Engineer: A helical methionine lies beside a strand edge on our target, the C2 domain of human Synaptotagmin-15. The binder is a 66-residue minibinder.

Target sequence: EFGDLQFCLSYNDYLSRLTVVVLRAKGLRLQEDRGIVSVFVKVSLMNHNKFVKCKKTSAVLGSINPVYNETFSFKADATELDTASLSLTVVQNMEGDKSQQLGRVVVGPYMYTRGRELEHWD

Starting binder: MRFVVRVERPGRPPEEKEAASFEEAERLYEEAKRRSSPSDQVQAIFYPPGRGPRGRESIMSMQRLN

Structure prediction before any mutation:
């Protein structure tokens, strides 16, 4: 068990923009380290299982429940959403410029179109 | 607001349960985490009310890190 990640997603079809808000992580299991411990989230967009772009939050020091509230926007045409995936990876900075992945979530097309966004855009 | 707890297991169709409240969604989410393996994806999805047909739709999710 590595904790939880809380985030928001929205898609604006007029702007062709997928927006991700990274809210916070909870219950992280930090790795032992002698230096100052900090944690950030890497947000990666893939299409057809190929890397497109990534963006990173700021790093939060010394917390197993870091709060970010950071917003990221990616250009994505509606026709690309069916083959797009988004991954959010929680990363701990380690001494000696090393890093350690603490955990990851992957979000597929069902999250961009479920609920209030229909294929026909009623 | 709608609340859904979703579990995805590799090679199987996703399973979803709708909850009547935020409290029930949290309980179902925690239960789903206890019953799942590390390779499963477990999340609680919250669909806020009040969307126009052509406006942006915002979804909030809480998901177990794997």
């Amino acid at each position: 068990e590595f904790g939880d990640l809380q985030f928001c997603l929205s898609y604006n079809d007029y702007l062709s923009r997928l927006t991700v808000v990274v809210l916070r992580a909870k219950g992280l299991r930090l790795q032992e380290d002698r230096g100052i411990v900090s944690v950030f989230v890497k947000v990666s967009l893939m299409n057809h299982n190929k890397f497109v772009k990534c963006k990173k939050t700021s790093a939060v020091l010394g917390s197993i429940n870091p709060v970010y509230n950071e917003t990221f926007s990616f250009k994505a045409d509606a026709t690309e959403l069916d083959t797009a995936s988004l991954s959010l990876t929680v990363v701990q900075n380690m001494e000696g410029d090393k890093s350690q992945q603490l955990g990851r979530v992957v979000v597929g097309p069902y999250m961009y179109t479920r609920g209030r966004e229909l294929e026909h855009w009623d | 607001m709608r609340f859904v707890v979703r579990v995805e297991r590799p090679g199987r169709p996703p399973e979803e349960k709708e909850a009547a409240s935020f409290e029930e969604a949290e309980r179902l989410y925690e239960e789903a985490k206890r019953r799942s393996s590390p390779s499963d994806q477990v999340q609680a999805i919250f669909y806020p009310p009040g969307r126009g047909p052509r406006g942006r739709e915002s979804i909030m999710s809480m998901q177990r890190l794997n």

How do they meet?

Analyst: Every structure and binding effect here is a computer prediction, not a measurement. Binder strand 4 pairs with that edge, with I59, S61 and Q63 making backbone hydrogen bonds to target L9, F7 and L5. Binder I45 and I59 rest against the methionine, M111.

Engineer: Is the R6E/Q41R/E57S variant a stronger or weaker binder than this starting baseline?

Analyst: Neither, it is predicted to be about on par. Binder E6, on strand 1, turns repulsion from target R114 into a salt bridge, while R41 and S57 bond to the backbone of target V106 and Y11. Losses, including binder Q43's bond to target Y110, may offset this.

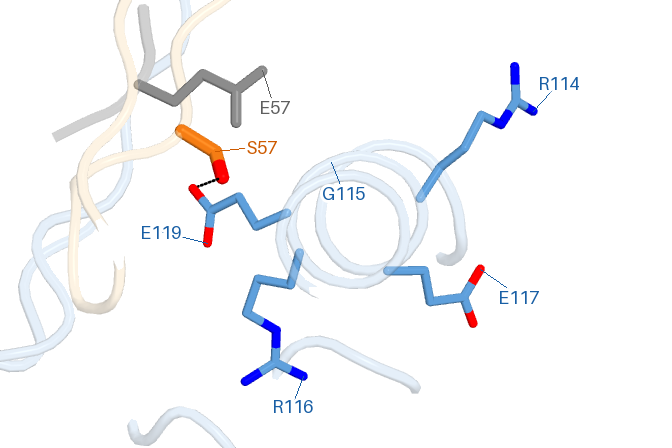
E57S near target R114 to E117, with the old side chain gray, the new one orange and target residues blue. Each close-up shows one of several predicted models, with close polar atoms joined by dashes; a bond that most other predictions lack is treated as absent in the text.

Engineer: Does Q41W/Q43F/S61L bind less or more avidly?

Analyst: More avidly, by prediction, and it becomes the baseline. Binder L61 keeps serine's backbone bond and extends its contact from target F7 to L9 and M111. On strand 3, W41 settles against target V105 and V106, while F43 gives up the Y110 bond. Burying more nonpolar surface plausibly helps, though no mutation is isolated.

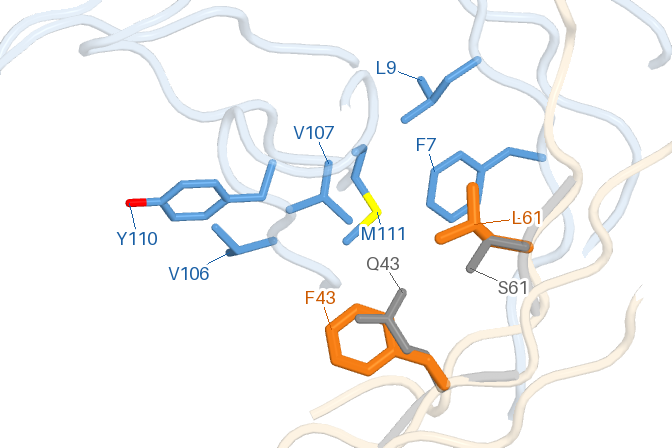
S61L and Q43F with target F7, L9, Y110 and M111.

Engineer: Does S58P/L61V favour binding or disfavour it?

Analyst: Neither, it seems from the predictions. Binder loop residue P58 gains contact with target S10, while the shorter V61 loses target L9 but holds F7 and M111. The baseline stays.

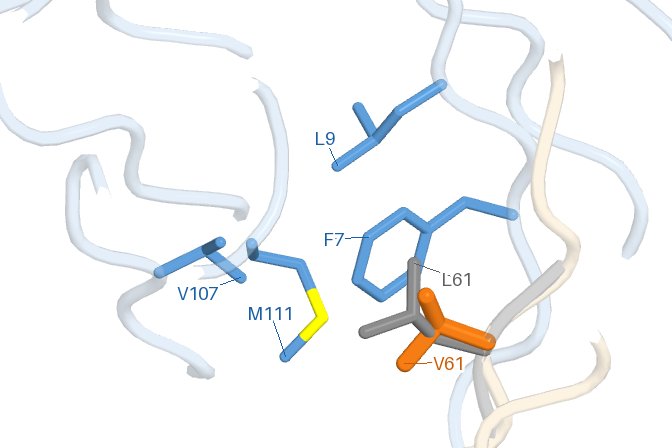
L61V with target F7, L9, V107 and M111.

Engineer: Comment on whether R56D/E57R favours or disfavours binding.

Analyst: It is expected to do neither. Both binder loop positions only graze the target before and after, which may be why reversing their charges matters little.

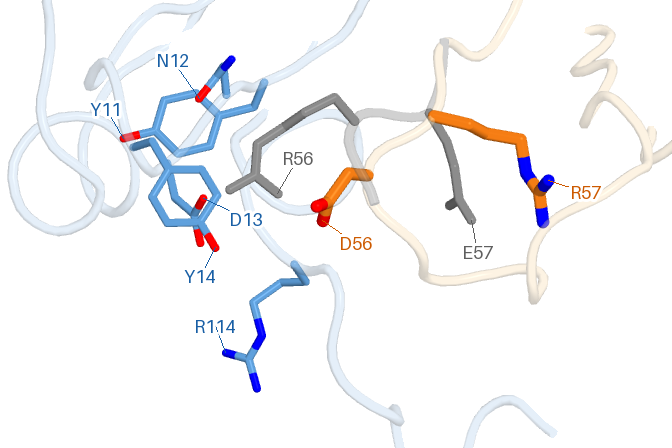
R56D and E57R with target Y11 to Y14 and R114.

Engineer: Is W41K/E57G/L61V/N66Q stronger or weaker than the baseline?

Analyst: Stronger, as modelled, and all four mutations carry forward. Binder K41 trades tryptophan's packing for a hydrogen bond to the target's V106 backbone. V61 again lets go of target L9, G57 remains peripheral, and terminal Q66 keeps the backbone bond to target R104. These contacts don't reveal which mutation helps.

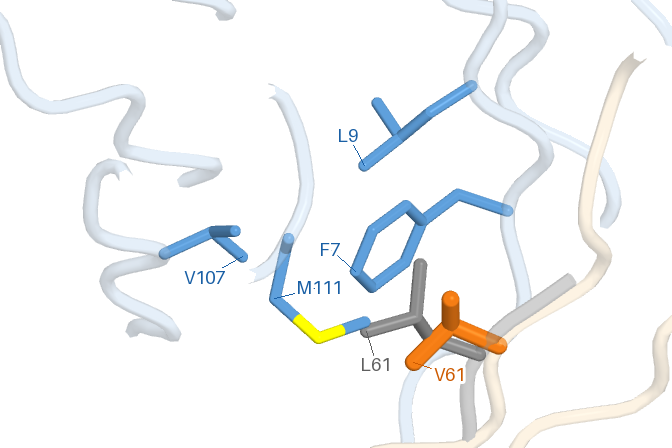
L61V beside target F7, L9 and M111.

Engineer: Does E15V/I59V bind less or more avidly?

Analyst: Equally avidly, in the prediction. Binder position 15, on strand 2, makes no lasting target contact either way. V59 preserves isoleucine's backbone bond to target L9 and its contact with M111.

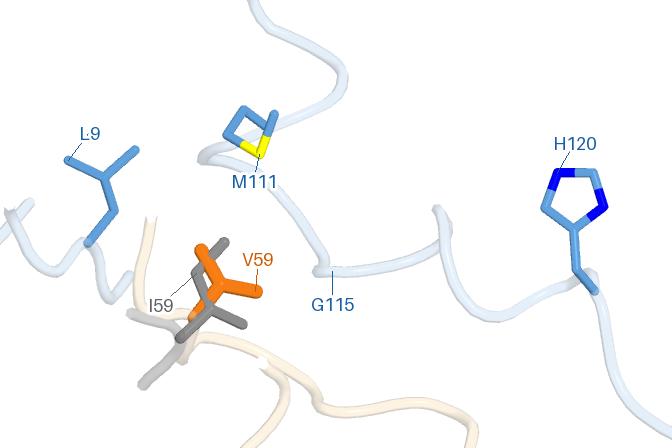
I59V with target L9, M111, G115 and H120.

Engineer: Does K41Q/S58T/V61M favour binding or disfavour it?

Analyst: It is predicted to disfavour it. Binder Q41 still bonds to target V106, T58 gains target C8, and M61 reaches target L9 as well as F7 and M111. The contacts don't explain the decline, and show that touching more is no guarantee of improvement.

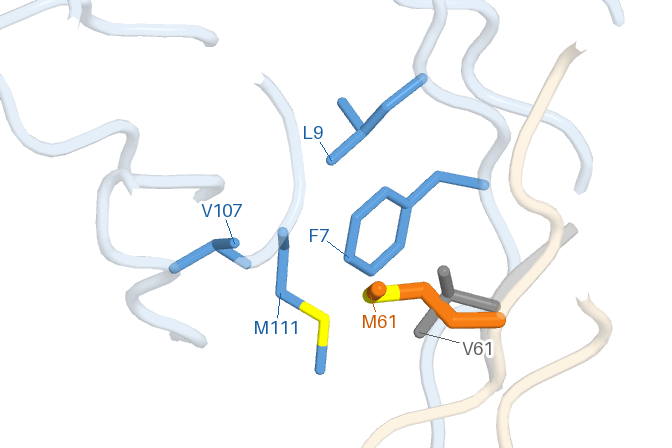
V61M with target F7, L9, V107 and M111.

Engineer: Comment on how E16M/R51L/V61W affects binding.

Analyst: It strongly disfavours predicted binding. Binder positions 16 and 51 have little contact to lose, but W61 meets target L9 and V107 in place of M111. The binder shifts, and its K41 and R6 lose target V106 and Y110. Tryptophan is probably too bulky here.

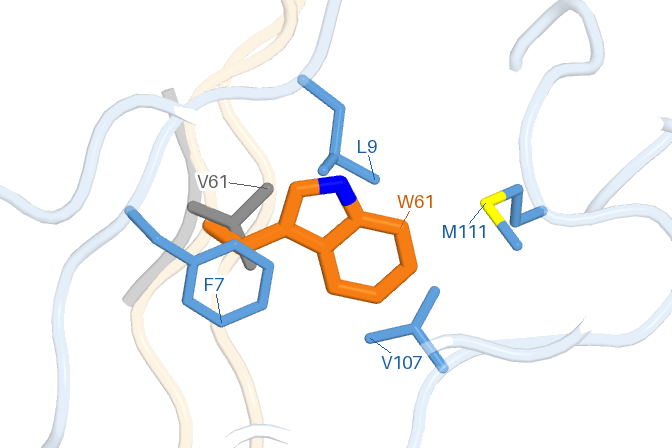
V61W with target F7, L9, V107 and M111.

Engineer: Is R6M/K33Y/Y47H/Q63I a stronger or weaker binder?

Analyst: Far weaker, by prediction. On binder helix 1, Y33 forfeits lysine's salt bridge to target D4, and Y29 stops leaning on that aspartate. M6 keeps target Y110, H47 gains target R114 and L118, and I63 adds target F7. Losing the hold on D4 may outweigh those gains, but four mutations change together.

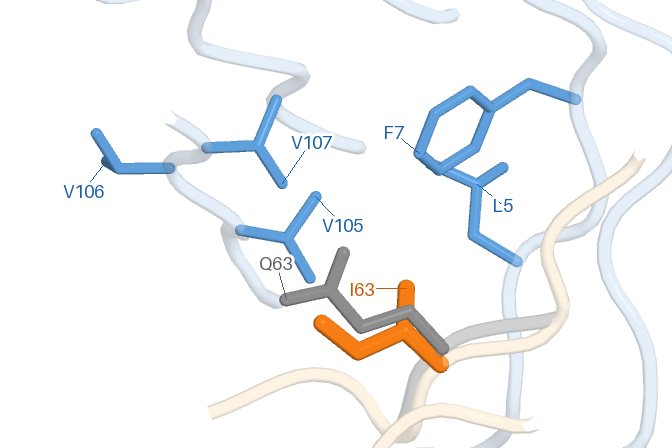
Q63I with target L5, F7 and V105 to V107.

Engineer: Does R51L/S58P/I59V bind less or more avidly?

Analyst: Equally avidly, as computed. The two binder loop positions hardly engage the target. V59 keeps its backbone bond to target L9, though this time it loses M111 at no evident cost.

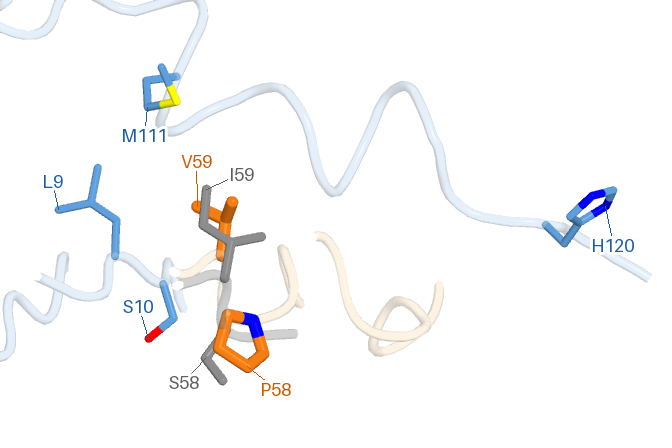
I59V and S58P with target L9, S10 and M111.

Engineer: Does Y47M/R54N favour binding or disfavour it?

Analyst: Neither, the predictions suggest. Binder M47, on strand 3, just brushes target R114, and loop position 54 has no stable contact before or after. A salt bridge appears between binder E16 and target R114, without apparent benefit.

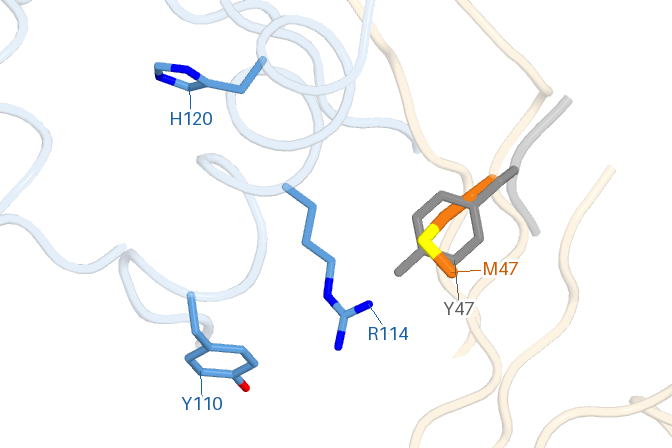
Y47M with target Y110, R114 and H120.

Engineer: Comment on whether K33A/F43L/I59Y/Q66L favours or disfavours binding.

Analyst: It disfavours binding in the model. Binder A33 touches target F2 but cannot form the D4 salt bridge, and L43 largely withdraws from target M111. Y59 adds a hydrogen bond to that methionine's backbone, and the binder shifts. This is another decline with K33 removed, which suggests its charge matters.

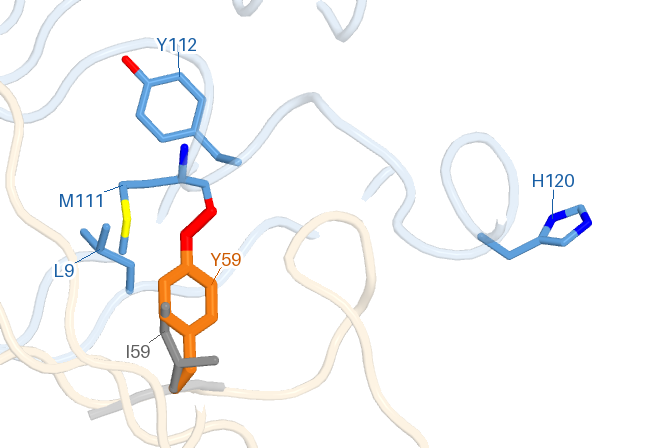
I59Y with target L9, M111, Y112 and H120.

Engineer: Is R51A/M62F stronger or weaker?

Analyst: Neither, its predicted binding is about level with the baseline. On binder strand 4, F62 retains target Q6 but drops D4, while A51 loses only a glancing contact with target E119.

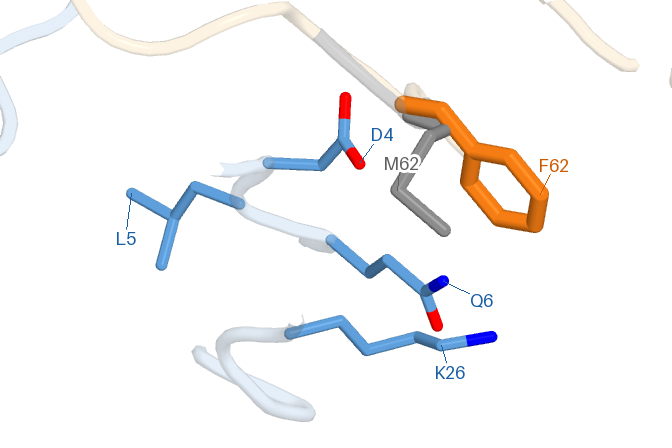
M62F with target D4, L5, Q6 and K26.

Engineer: Does F43Q/P49D bind less or more avidly?

Analyst: More avidly, as predicted, making it the new baseline. Binder position 43 returns to glutamine, exchanging contact with target M111 for a hydrogen bond to Y110. Loop residue D49 makes no lasting contact itself, but the binder repositions. Its R54 now lies against target Y11, Y112, T113 and R116 and pairs with D82, while its R56 pairs with target D13. Either mutation could promote this arrangement.

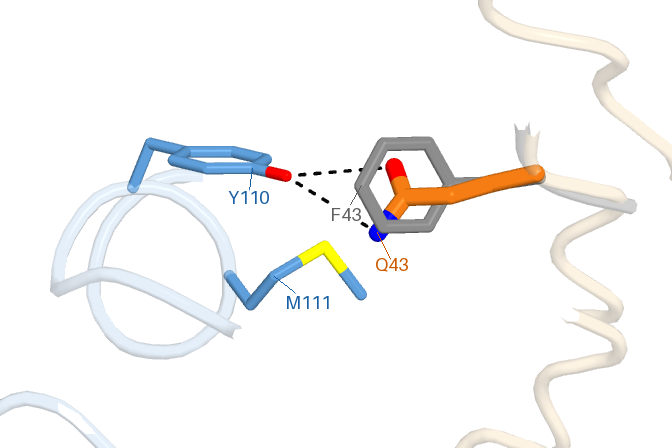
F43Q with target Y110 and M111.

Engineer: Does G50V/Q63L/L65N favour binding or disfavour it?

Analyst: It heavily disfavours predicted binding, and the variant cannot be placed reliably. In the baseline, loop residue G50 is uninvolved, Q63 bonds to the target's V106 backbone, and L65, in the binder's tail, nestles among target F2, L5, V90 and their neighbours. Leucine at 63 cannot make a side-chain hydrogen bond, and polar asparagine at 65 probably suits that greasy pocket poorly.

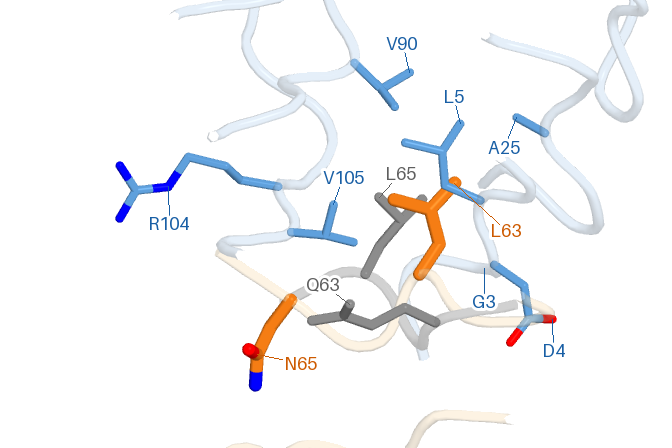
L65N and Q63L, laid onto the baseline's pose, with target L5, V90, R104 and V105.

Engineer: Comment on how R2V/G55Q/G57M/M60Y affects binding.

Analyst: It is computed to disfavour binding greatly. Binder M60 lies across target Q6, C8 and L23, whereas Y60 meets target H120 in a shifted pose, and binder R6 and E8 lose target Y110. V2 makes no steady contact. The larger ring, or replacing two flexible loop glycines, may upset the fit.

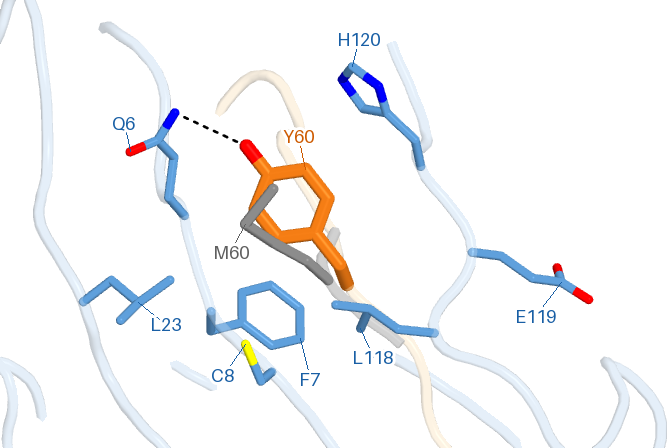
M60Y with target Q6, C8, L23 and H120.

Engineer: Is E8L/I59W/L65H stronger or weaker?

Analyst: Far weaker, by prediction, with no trustworthy placement from which to read new contacts. Binder L8, on strand 1, cannot make glutamate's hydrogen bond to target Y110, and W59 may crowd target L9 and M111. H65 again puts a polar group in place of the pocket leucine, a likely but unisolated cause.

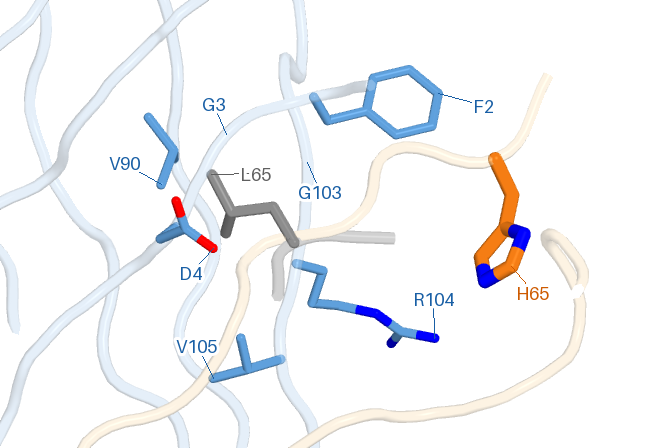
L65H, laid onto the baseline's pose, with target F2, V90 and G103 to V105.

Engineer: Does G52Y/R54W/I59L bind less or more avidly?

Analyst: Less avidly, as modelled. Neither new aromatic residue in the binder loop engages the target. R54's packing and salt bridge to target D82 vanish, as does R56's bridge to target D13, while L59 keeps its backbone bond but packs less. Releasing the loop is the likeliest cost.

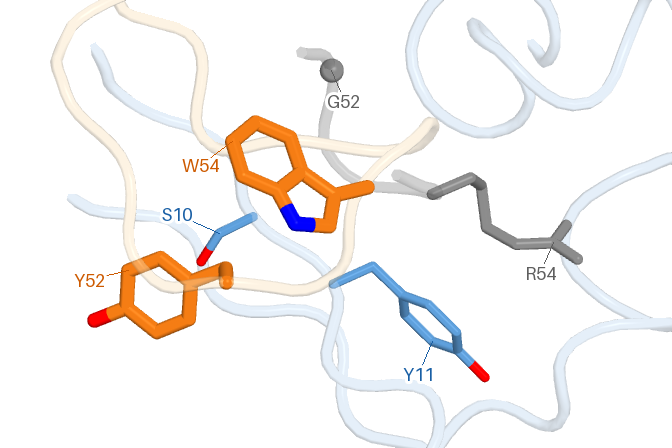
R54W and G52Y near target S10 and Y11, with the old binder laid onto the new pose.

Engineer: Which design is best overall?

Analyst: The baseline reached with F43Q/P49D, which is predicted to bind far better than the start. Its net mutations are Q41K/P49D/E57G/S61V/N66Q.

Final binder: MRFVVRVERPGRPPEEKEAASFEEAERLYEEAKRRSSPSDKVQAIFYPDGRGPRGRGSIMVMQRLQ

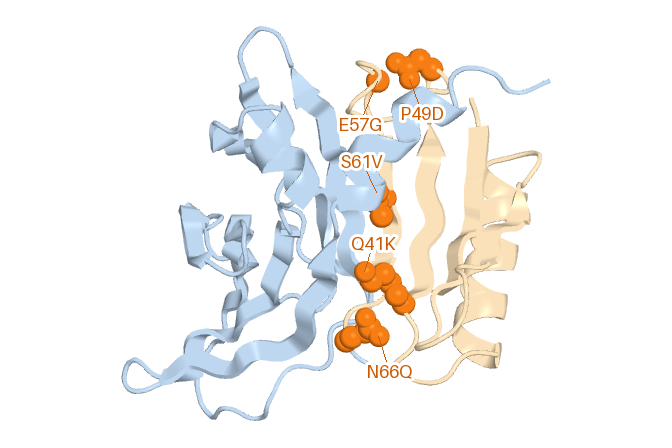
The final complex, with the target pale blue, the binder pale orange and side chains that differ from the start as orange spheres.

Engineer: What does this target want from a binder?

Analyst: The predictions favour a strand whose positions 59, 61 and 63 pair with target L9, F7 and L5. Moderate aliphatic side chains suit the patch around target M111: isoleucine or valine at 59, and valine or leucine at 61. The best design also keeps methionine at 60, glutamine at 63 and leucine at 65, in the pocket by target V90.

Around that strand, they favour polar partners: binder K33 for target D4, K41 for the V106 backbone, E8 and Q43 for Y110, and, once the loop engages, R54 and R56 for D82 and D13. They argue against large aromatics at binder positions 59 to 61, polar residues at 65, and removing K33 or an engaged R54, although each warning comes from variants with several mutations.